# Fitting a helical minibinder to an anti-sigma regulatory factor

How can a small protein cover nonpolar side chains while satisfying the charged groups beside them? This site on an anti-sigma regulatory factor from Eubacteriales poses that problem, for its helices present leucine, isoleucine and tyrosine among several carboxylates and an arginine.

Target sequence: MNEDRVSLKVPAKPEYILVIRLTTSAVASRAGFGVDEIEDIKVAVAEAGIVIMNQQNGTGAIELDYEVDGEKGIWISICPSEERETDQSYTENEQAELSFYIMESLMDGIEKKEEDGTIRKLKMHKKFGG

Starting binder, 69 residues: MTRKEKLEKFLKELQKKFKEFLKNNYPDFIYYLKDGDPESRPKLFEIISTIVQFESRIKAAEKLLEEYQ

A model of the two together, with the target as the first chain:
Amino acid sequence: MNEDRVSLKVPAKPEYILVIRLTTSAVASRAGFGVDEIEDIKVAVAEAGIVIMNQQNGTGAIELDYEVDGEKGIWISICPSEERETDQSYTENEQAELSFYIMESLMDGIEKKEEDGTIRKLKMHKKFGG
Amino acid sequence: MTRKEKLEKFLKELQKKFKEFLKNNYPDFIYYLKDGDPESRPKLFEIISTIVQFESRIKAAEKLLEEYQ
Repeated sequence: MNEDRVSLKVPAKPEYILVIRLTTSAVASRAGFGVDEIEDIKVAVAEAGIVIMNQQNGTGAIELDYEVDGEKGIWISICPSEERETDQSYTENEQAELSFYIMESLMDGIEKKEEDGTIRKLKMHKKFGG
Repeated sequence: MTRKEKLEKFLKELQKKFKEFLKNNYPDFIYYLKDGDPESRPKLFEIISTIVQFESRIKAAEKLLEEYQ
């Protein structure tokens, strides 16, 4: 059982999606995922990052946690870094819907925790399969 | 609109926005690459990150559309 856990905190600015992608690639590669699976994971995590960054209107920070289970795959959580009031005028739109469609198509499980219309945490799971 | 039609529209909009982004930012991108000035790095990083994200989203949309064939 691998007990390693990686945490990443970045500004909620779109340019930091590259840092998220690189970290995700490194963690998934070390966990033993194949190239195609790593690409799927990277794309899905980037889409999740976009959703949360847009919800925060590009302000503050976001926090990711990576957990690898040697038999079950990888669990990736993403959430706003601090508990503060967010702009409640954010409205899910066609682009947010497509981001979730992409995430759901590429990952084996997506869990969304919402409070008062605000996403507090997105958790994604990719199984070992290839 | 169907899911496929929404995805086709999304892809078209991404391609259009990417083309416009490149047109507007390519001279600066080339300048920052050549300049090598450390003060240019945040701007260069921002441009690279944007390019990577556009390409990633376009590839994902194209891959998903192939599944409707």

All structures and outcomes here come from computation, not experiment.

## Round 1: R3K and T50A

Binder R3, in helix 1, rests against target Y101, while binder T50, in helix 2, has no steady contact. The edits leave the complex's predicted stability about the same and are not kept. K3 still meets Y101, suggesting that either long side chain serves.

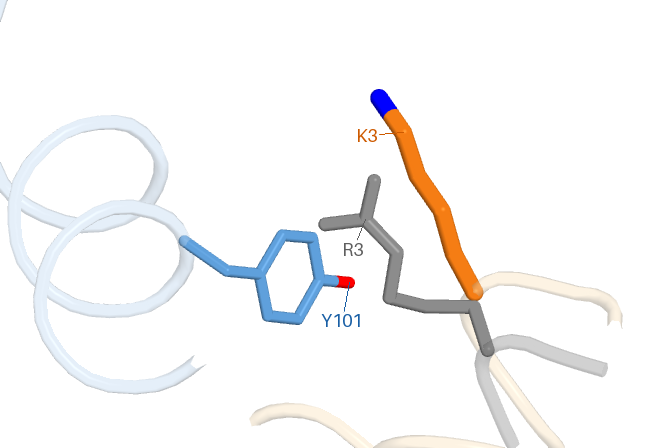
R3K beside target Y101, with the old side chain gray, the new one orange and target residues blue. These views use one predicted model apiece and draw its polar contacts as dashes; the text goes by what most predictions agree on, which may be fewer bonds.

## Round 2: F45S, V52E and K63D

Binder F45 touches target E15 and L18, V52 touches target L18 and R21, and K63 pairs with target D40. For predicted binding, the combination is harmful. No reliable pose emerges. Lost nonpolar surface and a carboxylate facing D40 are plausible causes.

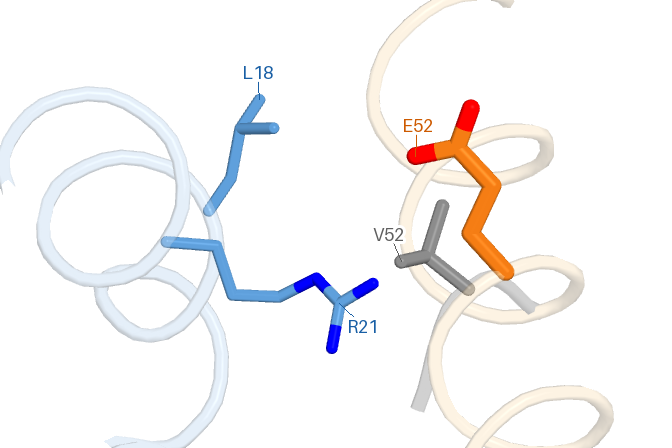
V52E with target L18 and R21.

## Round 3: R3M, F45V and Y68M

Binder R3 touches target Y101, Y68 hydrogen-bonds to it, and F45 covers target E15 and L18. This form is predicted to grip about as tightly and is set aside. Both methionines lie against Y101, whereas V45 loses steady contact, so the phenyl ring may be dispensable.

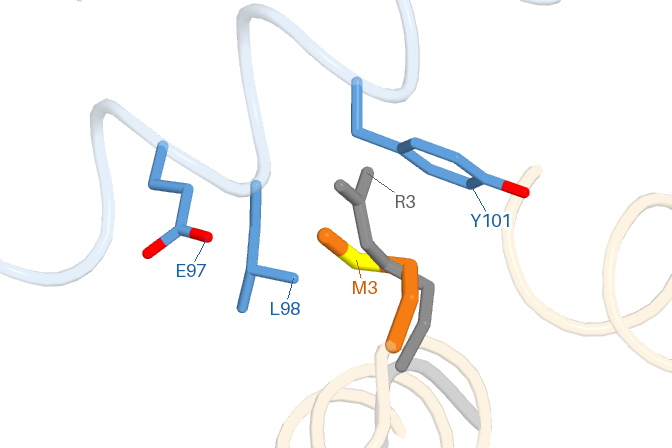
R3M with target E97, L98 and Y101.

## Round 4: F10W, R57W and L64Q

Binder F10 meets target L98, and L64 meets target Y101, I102 and S105. Binder R57 forms a salt bridge with target E47, hydrogen-bonds to S99 and touches I50. The variant is expected to bind far less avidly than the best design so far. Its placement is uncertain, but crowding and the loss of arginine's polar bonds could both contribute.

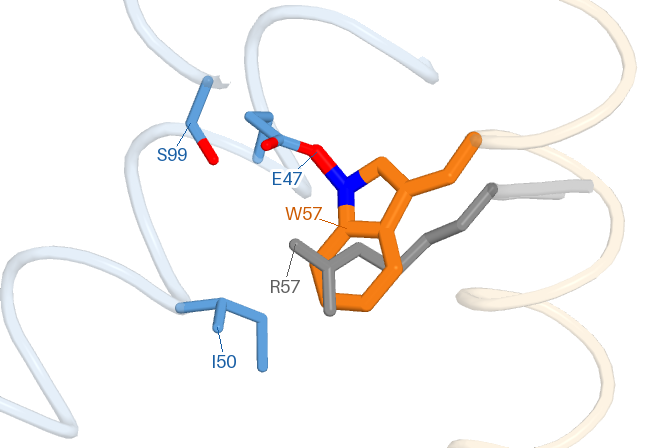
R57W with target E47, I50 and S99.

## Round 5: F10I and R57H

These edits replace the binder's ring on target L98 and its arginine linking target E47 and S99. I'd call the pair a heavy loser for predicted binding. No dependable structure results. Histidine, shorter and mostly neutral, probably cannot reproduce that link, although F10I may share the blame.

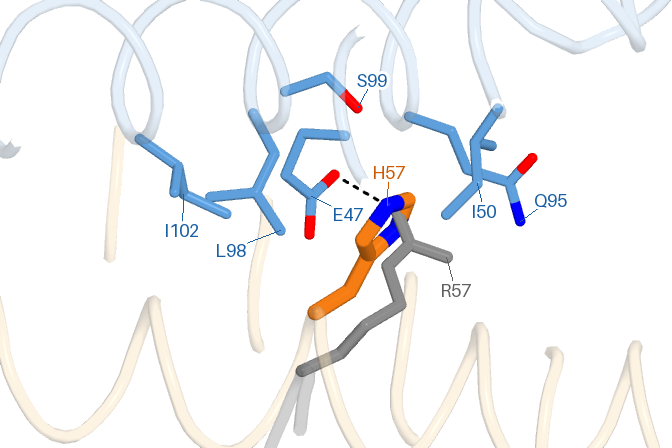
R57H among target residues including E47, Q95 and S99.

## Round 6: K9N and S49I

Binder K9 pairs with target E94, and binder S49 hydrogen-bonds to the backbone of target E15. The edits are predicted to destabilize the complex. The new contacts cannot be placed, but asparagine lacks the charge for a salt bridge, and isoleucine may crowd the target backbone.

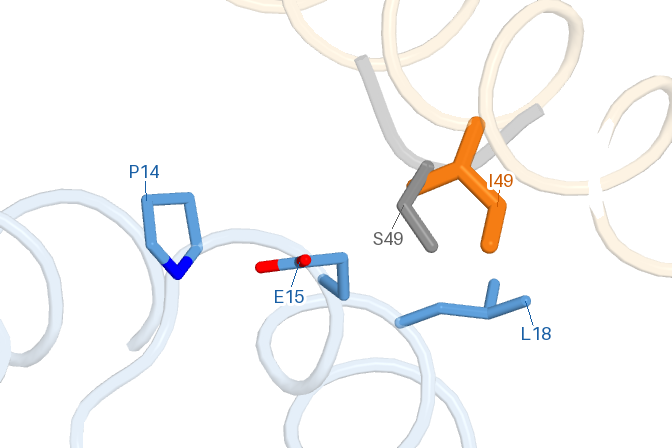
S49I with target P14, E15 and L18.

## Round 7: F45L and Q53W

Binder F45 lies on target E15 and L18, and binder Q53 on target I50. For computed binding, the change is detrimental. The model settles on no trustworthy arrangement. Since position 45 tolerates valine in round 3, the bulky tryptophan is the likelier cause.

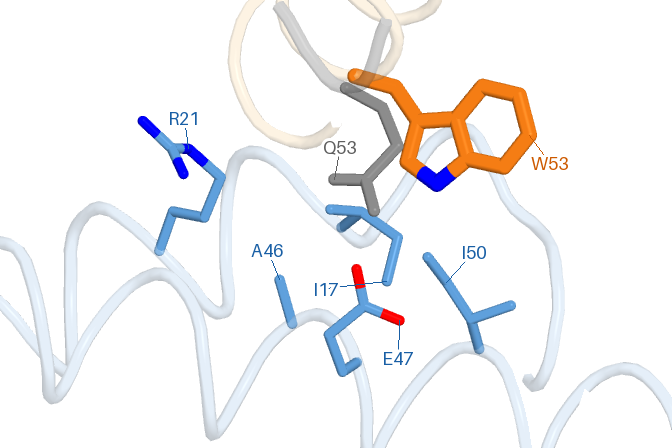
Q53W among target residues including I17, R21 and I50.

## Round 8: F10V, S49H and R57S

Binder F10 contacts target L98, S49 contacts target E15, and R57 engages target E47, I50 and S99. This form is predicted to grip less tightly. Its pose is unresolved. Two shortened side chains may leave gaps, while histidine may be too large at position 49.

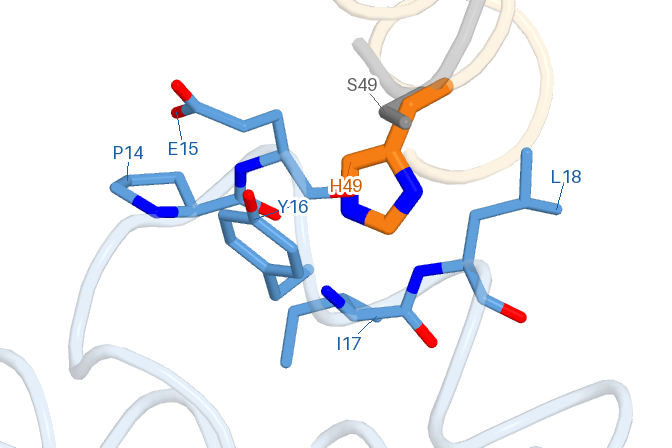
S49H, laid onto the earlier design's pose, with target residues P14 through L18.

## Round 9: F10Y, S49A and A61T

Binder F10 rests on target L98, S49 bonds to the backbone of target E15, and A61 has no steady partner. The variant is expected to bind far more avidly and becomes the best design so far.

Y10 keeps the L98 contact, spreads onto target E94 and E97, and hydrogen-bonds to E97. A49 gives up the backbone bond but fits against target E15 and L18, while T61 grazes target L98 and I102. Binder Q53 shifts from target I50 to I17 and hydrogen-bonds to target R21. Tyrosine plausibly suits this boundary between leucine and carboxylates by offering both a ring and a hydroxyl, but the gain belongs to the three edits together.

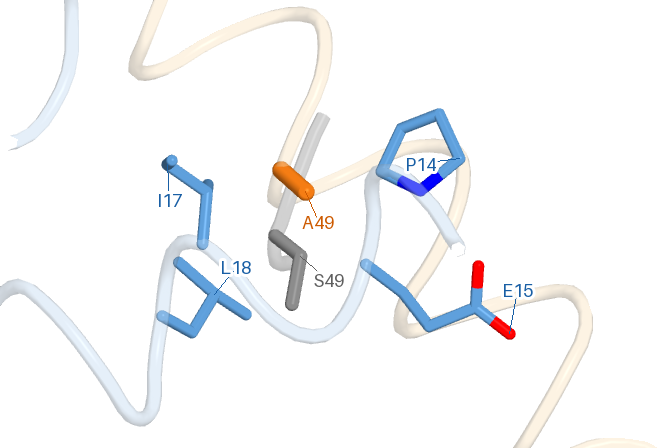
S49A with target P14, E15, I17 and L18.

## Round 10: R3K and L64M

Binder R3 and L64 both touch target Y101, and L64 also reaches target I102 and S105. I'd call the pair a winner for predicted binding, and both edits carry forward. The new residues keep the same partners, and binder K6 now also leans on target E97. Because R3K makes little difference alongside T50A, a closer fit by flexible methionine is the likelier explanation.

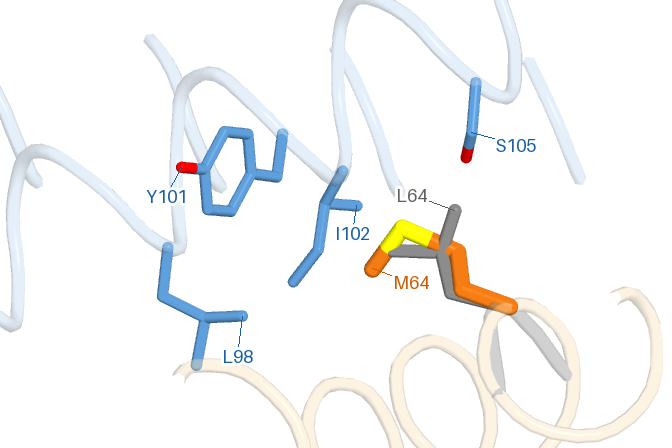
L64M with target L98, Y101, I102 and S105.

## Round 11: V52I and K63R

Binder V52 sits against target L18 and R21, while K63 now only brushes target D40. The edits destabilize the modelled complex and are dropped. R63 forms a salt bridge with D40, but I52 loses L18, and binder Q53 loses target I17 and R21. The contacts do not establish which change matters.

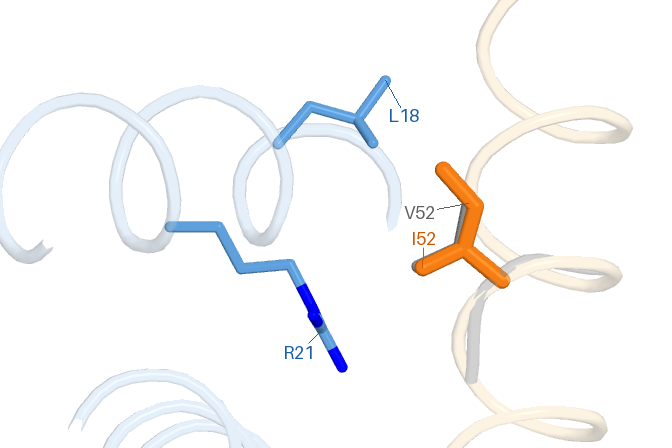
V52I with target L18 and R21.

## Round 12: E13Q and E46K

Binder E13 lies near the like charge of target E94, and binder E46 skims target E15. For predicted binding, the edits are inconsequential, and neither is kept. Q13 and K46 hardly touch those glutamates, so water may screen these charges.

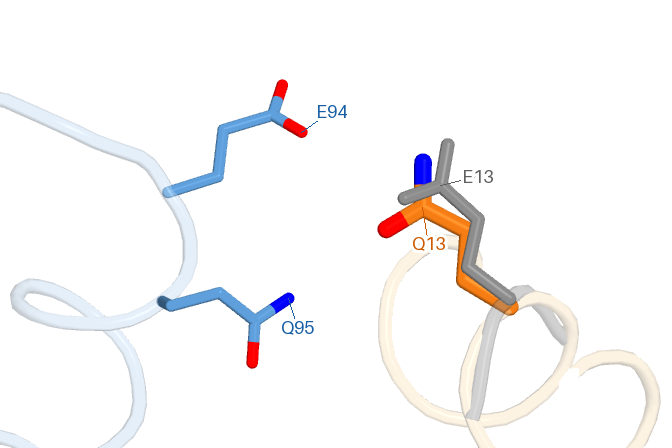
E13Q with target E94 and Q95.

## Round 13: K4E and E55S

Neither binder K4 nor E55 has a steady target contact. This form is predicted to grip about as tightly and is not adopted. The new residues also stay off the interface. Binder S56 gains contacts with target R21 and V43, without evident benefit.

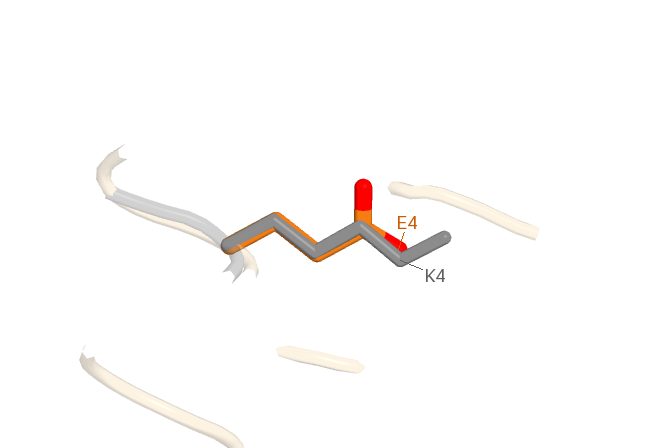
K4E, with no target residue near enough to draw.

## Round 14: E13Q and V52I

Binder E13 neighbors target E94, and binder V52 meets target L18 and R21. The variant is expected to bind about as well as the best design so far, which stands. Q13 grazes E94 and I52 again loses L18, so that loss alone seems insufficient to explain round 11.

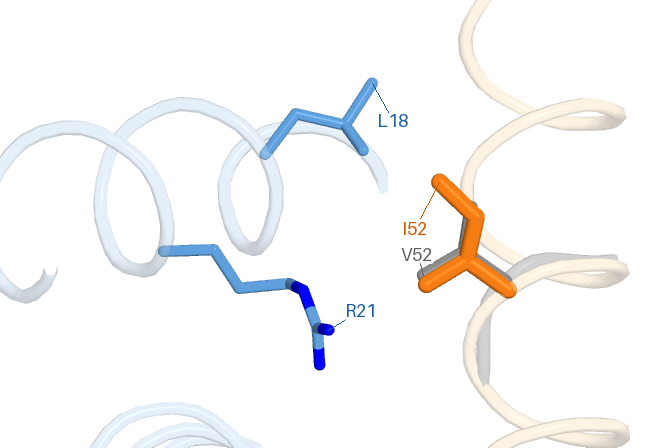
V52I beside target L18 and R21.

## Round 15: Q53V, R57Y and M64Y

Binder Q53 engages target I17 and R21, and M64 covers target Y101, I102 and S105. Binder R57 now pairs with target E47, touches L98 and hydrogen-bonds to Q95 and S99. I'd call this set a loser by a wide margin for predicted binding. No credible pose remains, perhaps because the edits dismantle a polar network while introducing two rigid rings.

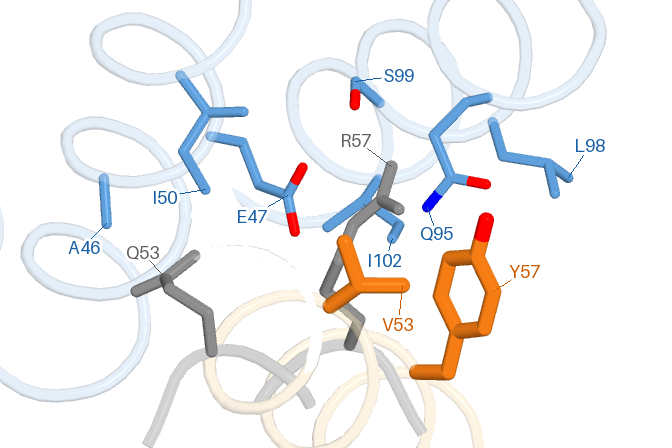
R57Y and Q53V among target residues including E47, I50, Q95 and S99.

## Round 16: E13Q, E46K and K63R

Binder E13 sits near target E94, while binder E46 and K63 lightly touch target E15 and D40, respectively. The edits leave predicted stability essentially unchanged and are not retained. K46 rests on E15 and R63 pairs with D40, but the cost of shedding water may offset these contacts.

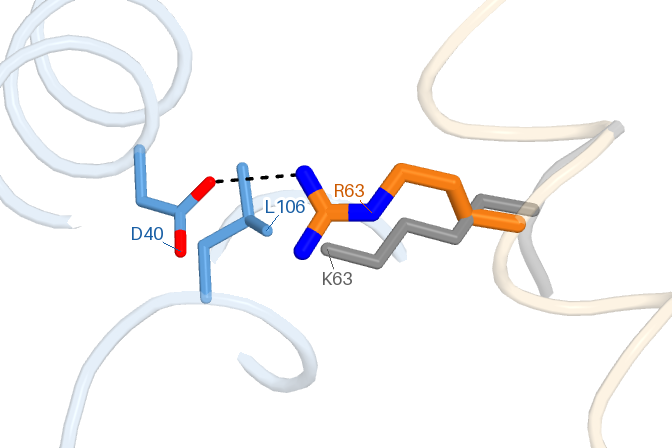
K63R with target D40 and L106.

## Round 17: D37S, E46K and I48H

Binder D37 occupies a loop without steady target contact, E46 skims target E15, and I48 touches target L18. For computed binding, the set makes little difference and is left behind. K46 meets E15 and H48 keeps L18. Binder Q53 trades target I17 and R21 for I50, suggesting that it has more than one acceptable placement.

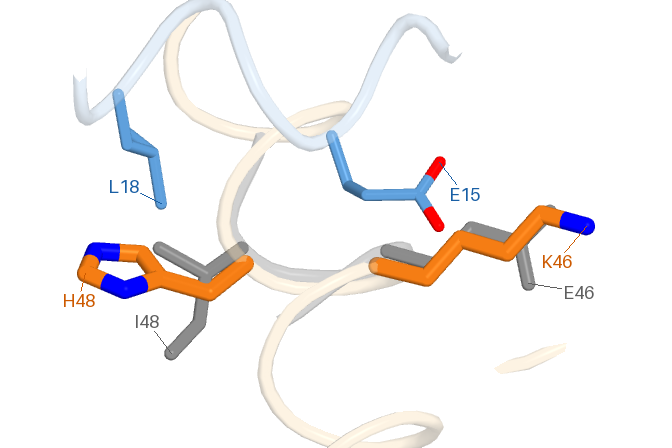
E46K and I48H with target E15 and L18.

## The design with R3K, F10Y, S49A, A61T and L64M

The overall best is the round 10 design, predicted to bind far better than the start, with a confidently modelled interface.

Final sequence: MTKKEKLEKYLKELQKKFKEFLKNNYPDFIYYLKDGDPESRPKLFEIIATIVQFESRIKATEKMLEEYQ

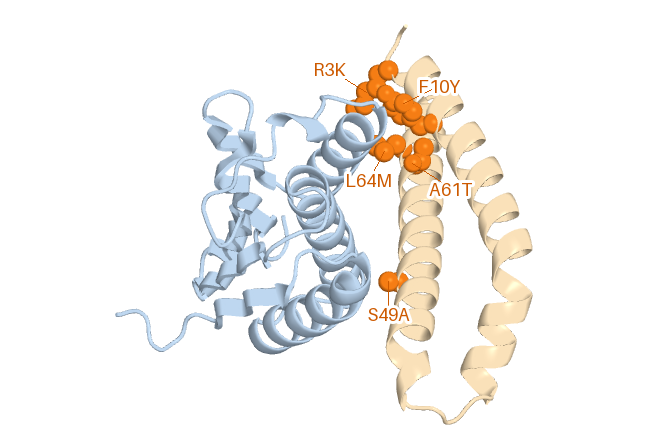
The final complex, with the target pale blue, the binder pale orange and side chains that differ from the start as orange spheres.

## What this target wants

The predictions favor arginine at binder position 57, reaching target E47, Q95 and S99. Every variant replacing it fares worse, although each carries other edits too. Around it they favor tyrosine at 10 against target E97 and L98, a small residue at 49 beside target E15 and L18, glutamine at 53, and flexible, nonpolar methionine at 64 against target Y101 and I102. Binder V52 covers target L18 and R21, while binder K6 and K9 supply salt bridges to target E97 and E94.

They disfavor combinations that put bulk at 49 or 53, glutamine or tyrosine at 64, or acids at 52 and 63. Retuning charge at binder positions 13 and 46 brings no predicted gain, so close fit and well-placed hydrogen bonds appear more valuable here than extra positive charge.